Designing a small helical binder for a universal stress protein

How can a small protein cover exposed hydrocarbon while also satisfying the polar groups scattered around it? That is the problem posed by this site on a universal stress protein from Thermodesulfobacteriota, where isoleucine, tryptophan and leucine lie among serines, histidines and charged side chains. All structures and binding changes here come from computation, and none has been observed in an experiment.

Target: MNWRLEKILFPYDGSEEAAQAIKPALYLAKRDNAEVICLYVIHLPSIWAAPFDVSREDLLESLKVEAEKVLAEVAQKFQEEGIKVSKLVKEGSPANEIARTASEEDVDLIVMSSHGRHSTKSYLGSVARGVLDRTHKSVLIVKSPELPDPFEIP

Starting binder: SPMVKALNLLKNFLSSNKEAADLIQKEIEKVKKIKTEDEKAEAVYKFLIDLAKFLGKQGDSEENIEEAFRVADAVAVLYGIEKIAANQ

Backbone model:
Amino acid sequence: MNWRLEKILFPYDGSEEAAQAIKPALYLAKRDNAEVICLYVIHLPSIWAAPFDVSREDLLESLKVEAEKVLAEVAQKFQEEGIKVSKLVKEGSPANEIARTASEEDVDLIVMSSHGRHSTKSYLGSVARGVLDRTHKSVLIVKSPELPDPFEIP
Amino acid sequence: SPMVKALNLLKNFLSSNKEAADLIQKEIEKVKKIKTEDEKAEAVYKFLIDLAKFLGKQGDSEENIEEAFRVADAVAVLYGIEKIAANQ
């Protein structure tokens, strides 16, 4: 078992929810001098994933431009603290692509938020749940305090 | 109209949810009467956010809820619309 982190995968979709994981990822990367891979997964709507939908190319190009901008902004936060950072854009189902990237890059830890841009008021979003179901890698799920604590005493 | 096409495709995707399909059909008829594609896209974006929230309240599948949100985000990106937070 390797307790020293050398490589952290940081999935990020640009949302305020996903941003909750930035500080924990930064803390861990600084502590172990780990490099951080910032990953943005483009998830096309199923209605536009059809091979004959000509608008798919326009949508994909627009999403790539947004992804590059979002990744550049978050990568800068790590770089300002002296962290070695790489940026990856993938297309596909976020849970699948996060798990696949974690394996391909042989990361030590995935650090991600419990929630992303499309999360409902559950305690664990579908992407985070999906990653936990698919990966053999260790995962740190960063939780948001937005949901009521059912054990909180008035 | 690209917006009408997107709504029809989503209606078919959600065809097992008759109430959602009816809401989409009503929006199609409204959107057909809108003058410009930018105004159509604005109306469709707002409708899709409301639809996704409606699906959530109904207890529809995560797949259906997420698809409605993904289509909304796609419309926003294609037409330069400022996105509304999903939890509002």

The 88-residue binder lays helix 4 across the site, while helix 1 meets the target's S46, I47 and D53. Every edit is in the binder, and each variant is made from and compared with the working design, the best so far.

Problem: Is predicted binding stronger or weaker with L9→E, E66→Y and E67→T?

Solution: Weaker, so the starting binder stays. In helix 1, E9 nearly loses the contact leucine makes with target I47. In helix 4, Y66 trades a hydrogen bond to target S126 for packing on H118. T67 rests on target I47 but gives up glutamate's hydrogen bonds to the S46 side chain and the S46 and I47 backbone. The salt bridge from binder E62 to target R129 also goes. No single edit can be blamed.

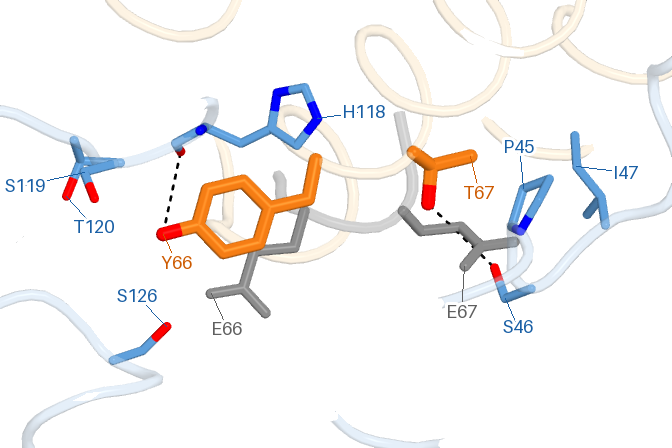
E67→T and E66→Y near target P45, S46, I47, H118 and S126, with old side chains gray, new ones orange and target residues blue. In every panel, a dashed line is a polar contact in that particular model; the text goes by what most predictions agree on, which may be fewer bonds.

Problem: Would the E67→N variant be expected to bind better or worse than the working design?

Solution: Worse, and it is set aside. N67 lies against target W48, without the hydrogen bonds to S46 and I47, and binder E62 again loses its salt bridge. New helix 1 contacts with target P51 and F52 do not compensate. Glutamate's reach and charge probably suit it to accepting hydrogen bonds from the backbone NH groups where this target helix begins.

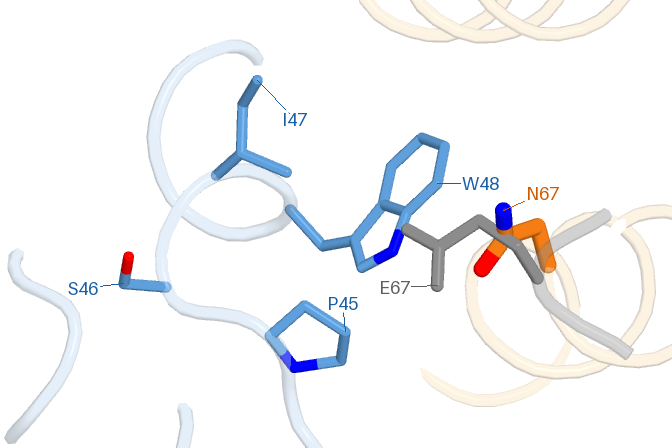
E67→N beside target P45, S46, I47 and W48.

Problem: Is A6→I expected to enhance or reduce affinity?

Solution: To enhance it, and I6 joins the working design. Alanine in helix 1 only grazes target I47, whereas isoleucine reaches W48. The larger side chain plausibly buries more of that aromatic ring. Binder D73 also gains a salt bridge with target R117.

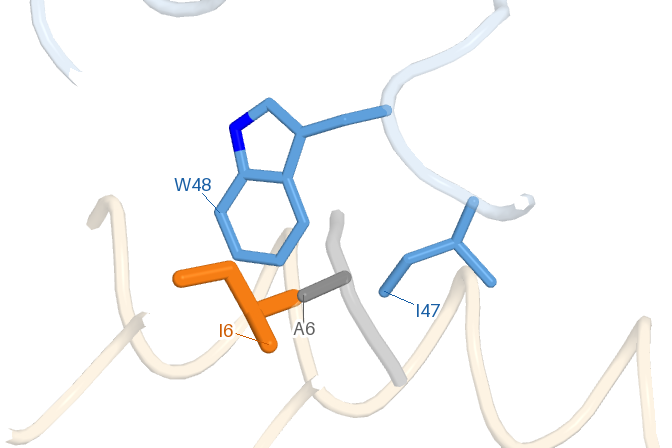
A6→I with target I47 and W48.

Problem: Does L10→V improve predicted recognition of the target?

Solution: No, recognition is about the same, and L10 stays. Both side chains merely brush target I47 from helix 1, so there seems to be little contact to lose by shortening this one.

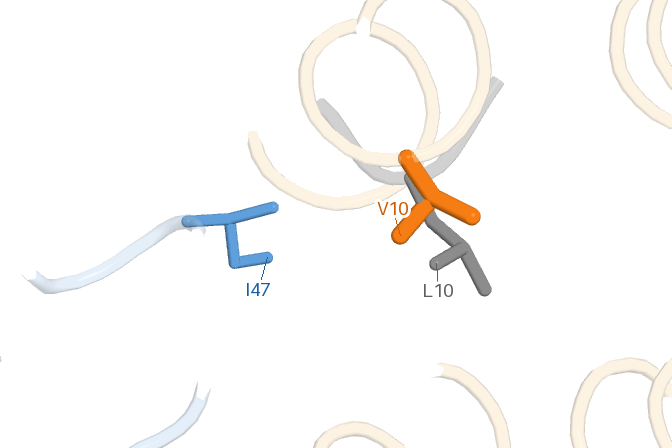
L10→V next to target I47.

Problem: Is modelled binding better after L9→A, G56→D and K83→F, or not?

Solution: Better, and all three carry forward. A9 keeps the contact with target I47 and adds F52. D56, in helix 3, meets target T120 where glycine had no stable partner. In the loop after helix 4, K83 has a salt bridge to target E66 but sits near the like-charged R117. F83 gives up that bridge and lies against the arginine, which may relieve repulsion. Binder N87 also gains a hydrogen bond to target E146. Each edit's share of the gain is unknown.

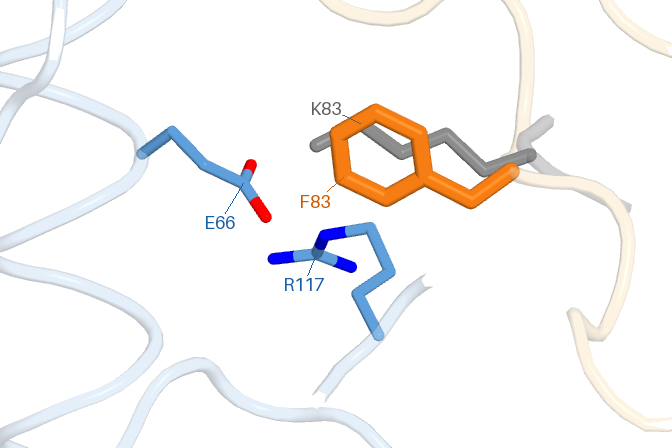
K83→F with target E66 and R117.

Problem: Which word fits the predicted binding of the S16→G, L78→M variant: stronger or weaker?

Solution: Stronger, and both edits are kept. Loop position 16 has no lasting contact with the target either way. In helix 4, M78 retains leucine's contact with target L59 but drops D58, and binder N87 loses its hydrogen bond. These contacts do not explain the gain.

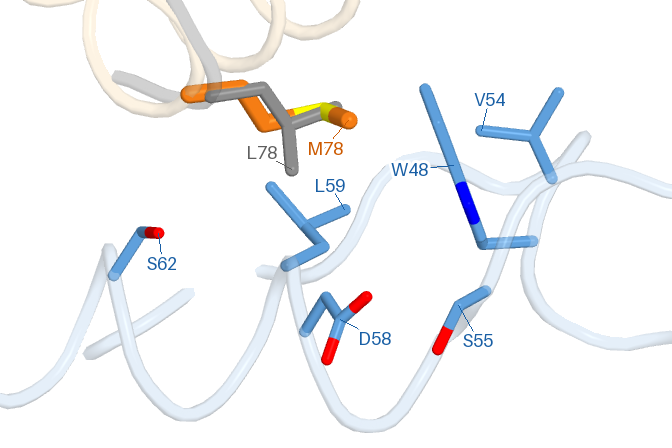
L78→M among target W48, V54, D58, L59 and S62.

Problem: With I49→L and F69→A, should the model have the binder doing better or worse?

Solution: Worse, so neither is kept. In helix 3, position 49 loses its faint touch on target H118. In helix 4, A69 still meets that histidine, though a methyl group presumably covers less of it than a ring does. Binder D56 gains a hydrogen bond to the backbone of target K121, and I65 meets T120, without making up the loss. Either edit could be responsible.

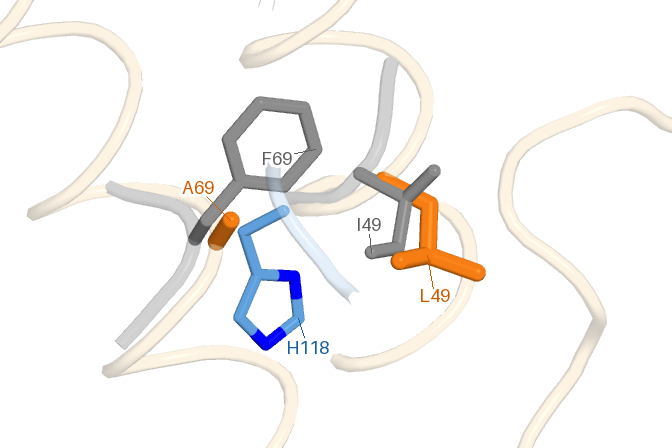
F69→A and I49→L around target H118.

Problem: Is D56→E expected to raise or lower affinity?

Solution: Neither, and D56 remains. In the working design, aspartate now forms a salt bridge with target K121, while the longer glutamate only skims S119, T120 and K121. This exposed ion pair may be worth little.

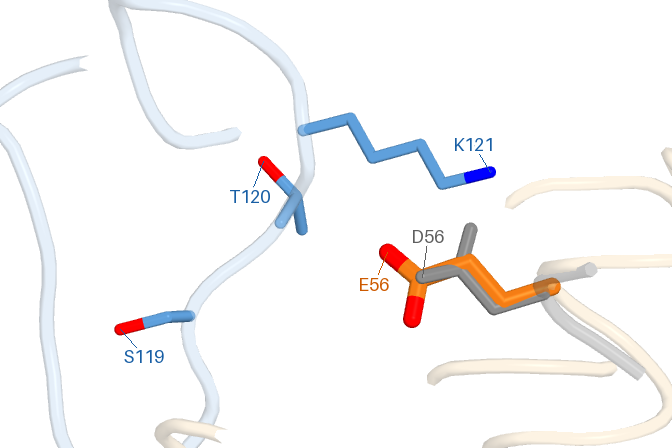
D56→E near target S119, T120 and K121.

Problem: Do I6→M, E67→A and F69→T together improve computed recognition?

Solution: No, it worsens greatly, and the variant is dropped. The edits alter I6, which by now covers target W48, F52 and V54, the hydrogen-bonding E67, and F69 beside target H118. The variant cannot be placed reliably on the target, so its contacts are unknown. Alanine cannot make glutamate's side-chain hydrogen bonds, a likely cost, but the other edits may contribute.

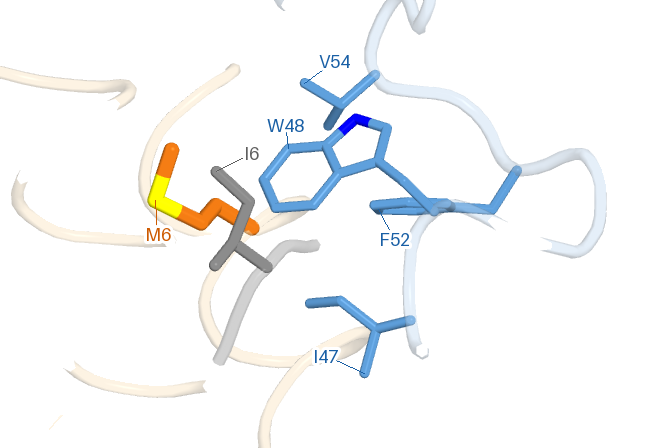
I6→M with target I47, W48, F52 and V54, the variant laid onto the earlier design's pose.

Problem: After L10→Q, is predicted binding better, or not?

Solution: It is worse, and L10 stays. Glutamine has the same marginal contact with target I47, but binder I6 loses F52. Since valine is tolerated here, a nonpolar residue may help hold helix 1 in position.

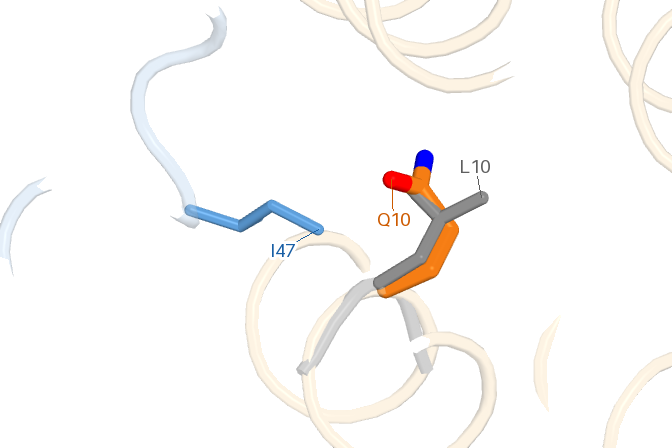
L10→Q next to target I47.

Problem: Stronger or weaker: what is predicted for R70→G with F83→I?

Solution: Much weaker, so both are discarded. R70, in helix 4, lies along target H43 and P45, which glycine hardly reaches. I83 leaves target R117 for E66. The binder shifts, bringing helix 1 into new contacts with target I47 and F52 but breaking the salt bridge from binder K5 to target D53. Lost packing and glycine's tendency to loosen a helix are plausible causes, though the two edits are not separated.

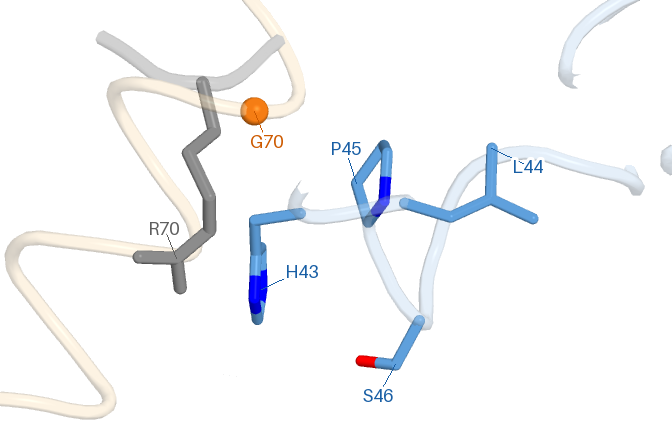
R70→G beside target H43, L44, P45 and S46.

Problem: Would the N64→D variant be expected to bind better or worse than the working design?

Solution: About the same, and N64 is retained. Neither residue at this helix 4 position engages the target consistently, so the added charge probably has little to act on.

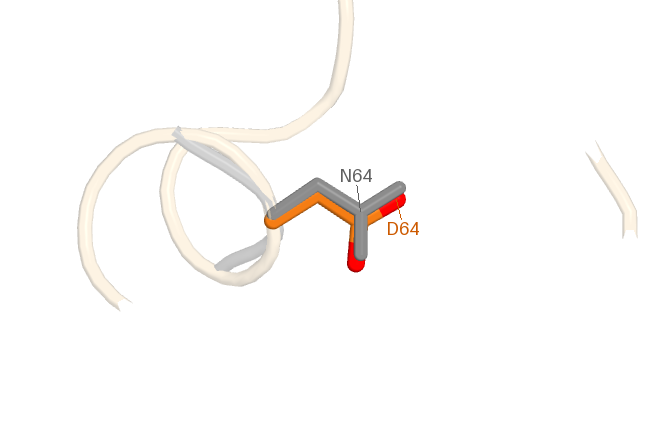
N64→D, with no target residue close enough to be drawn.

Problem: Is F69→E expected to enhance or reduce affinity?

Solution: Neither, so F69 stays. Glutamate also rests against target H118, and binder A86 picks up S119. An aromatic ring therefore seems unnecessary. Side-chain length may matter more, although alanine and threonine appear only alongside other edits.

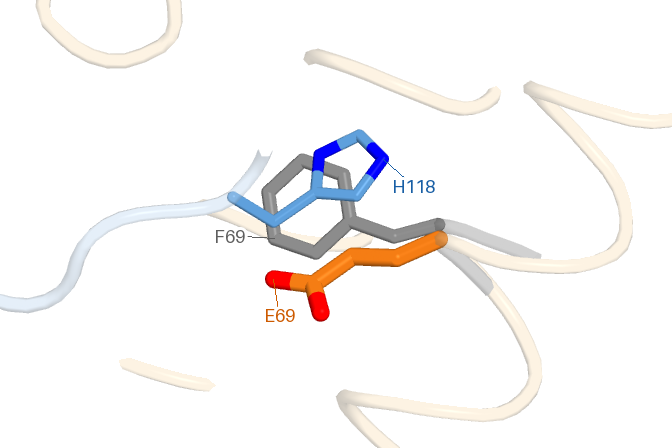
F69→E against target H118.

Problem: Do E67→P and R70→Q improve predicted recognition?

Solution: No, it is far poorer, and the working design stands. P67 loses the hydrogen bonds to target S46 and I47, and proline may also distort helix 4. Q70 keeps target P45 and hydrogen-bonds to H43. The binder shifts, gaining some polar contacts while helix 1 loses packing on target S46, I47 and V54. The result fits a need for E67, but Q70 may share the blame.

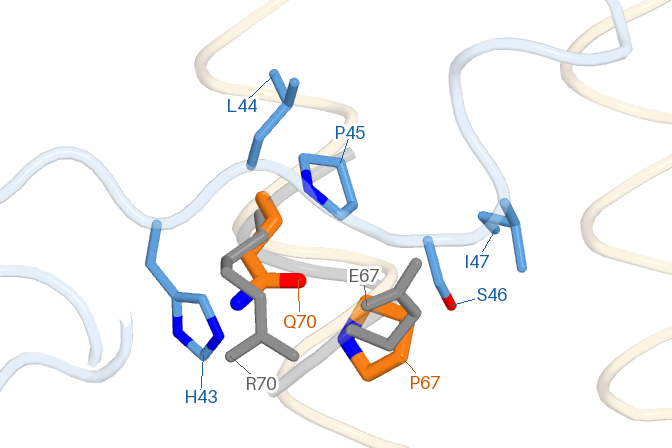
R70→Q and E67→P along target H43, L44, P45, S46 and I47.

Problem: Is computed binding better after F83→Y, or not?

Solution: It is essentially unchanged, and F83 stays. Both rings lie against target R117, and the extra hydroxyl appears to add nothing.

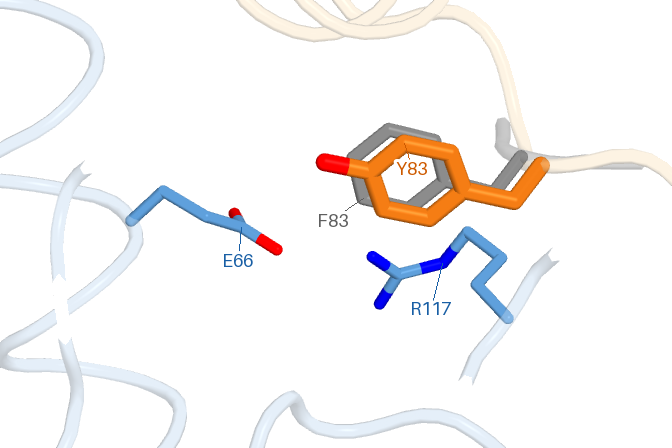
F83→Y with target E66 and R117.

The best design overall carries A6→I, L9→A, S16→G, G56→D, L78→M and K83→F. It is predicted to bind far better than the starting binder, and its modelled interface is a confident one.

Final binder: SPMVKILNALKNFLSGNKEAADLIQKEIEKVKKIKTEDEKAEAVYKFLIDLAKFLDKQGDSEENIEEAFRVADAVAVMYGIEFIAANQ

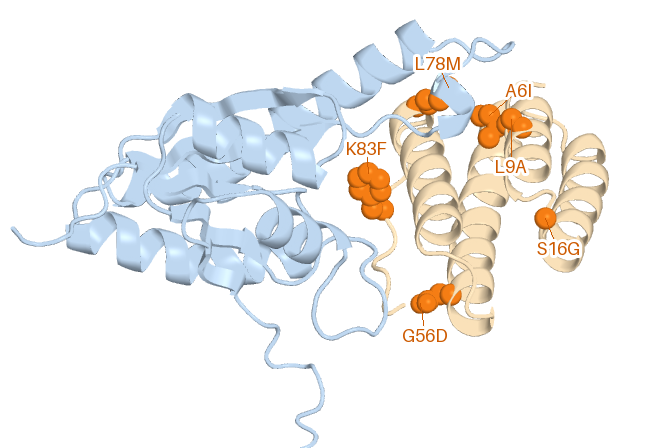
The final complex, with the target pale blue, the binder pale orange and side chains that differ from the start as orange spheres.

What does this target want? The predictions favor a glutamate at binder position 67, hydrogen-bonded to target S46 and I47. Every variant replacing it fares worse, including the one with asparagine alone. They also favor a nonpolar face on helix 1, with a larger side chain such as isoleucine at 6 and with A9 and F13 beside it, covering target I47, W48, F52 and V54.

Along helix 4, the favored design keeps the long R70 over target H43 and P45, and nonpolar V71, A74, V77 and M78 across the patch from P45 to L63. Around these, binder K5, E62, E66 and D73 make polar contacts with target D53, R129, S126 and H118 respectively, though none of them is edited alone. Near target R117, an aromatic residue at 83 appears suitable.

The predictions leave room for valine at 10, either acid at 56, aspartate at 64 and glutamate at 69. They argue against glutamine at 10 and, less certainly because the edits come in groups, against a short side chain at 69, glycine at 70 and proline within helix 4.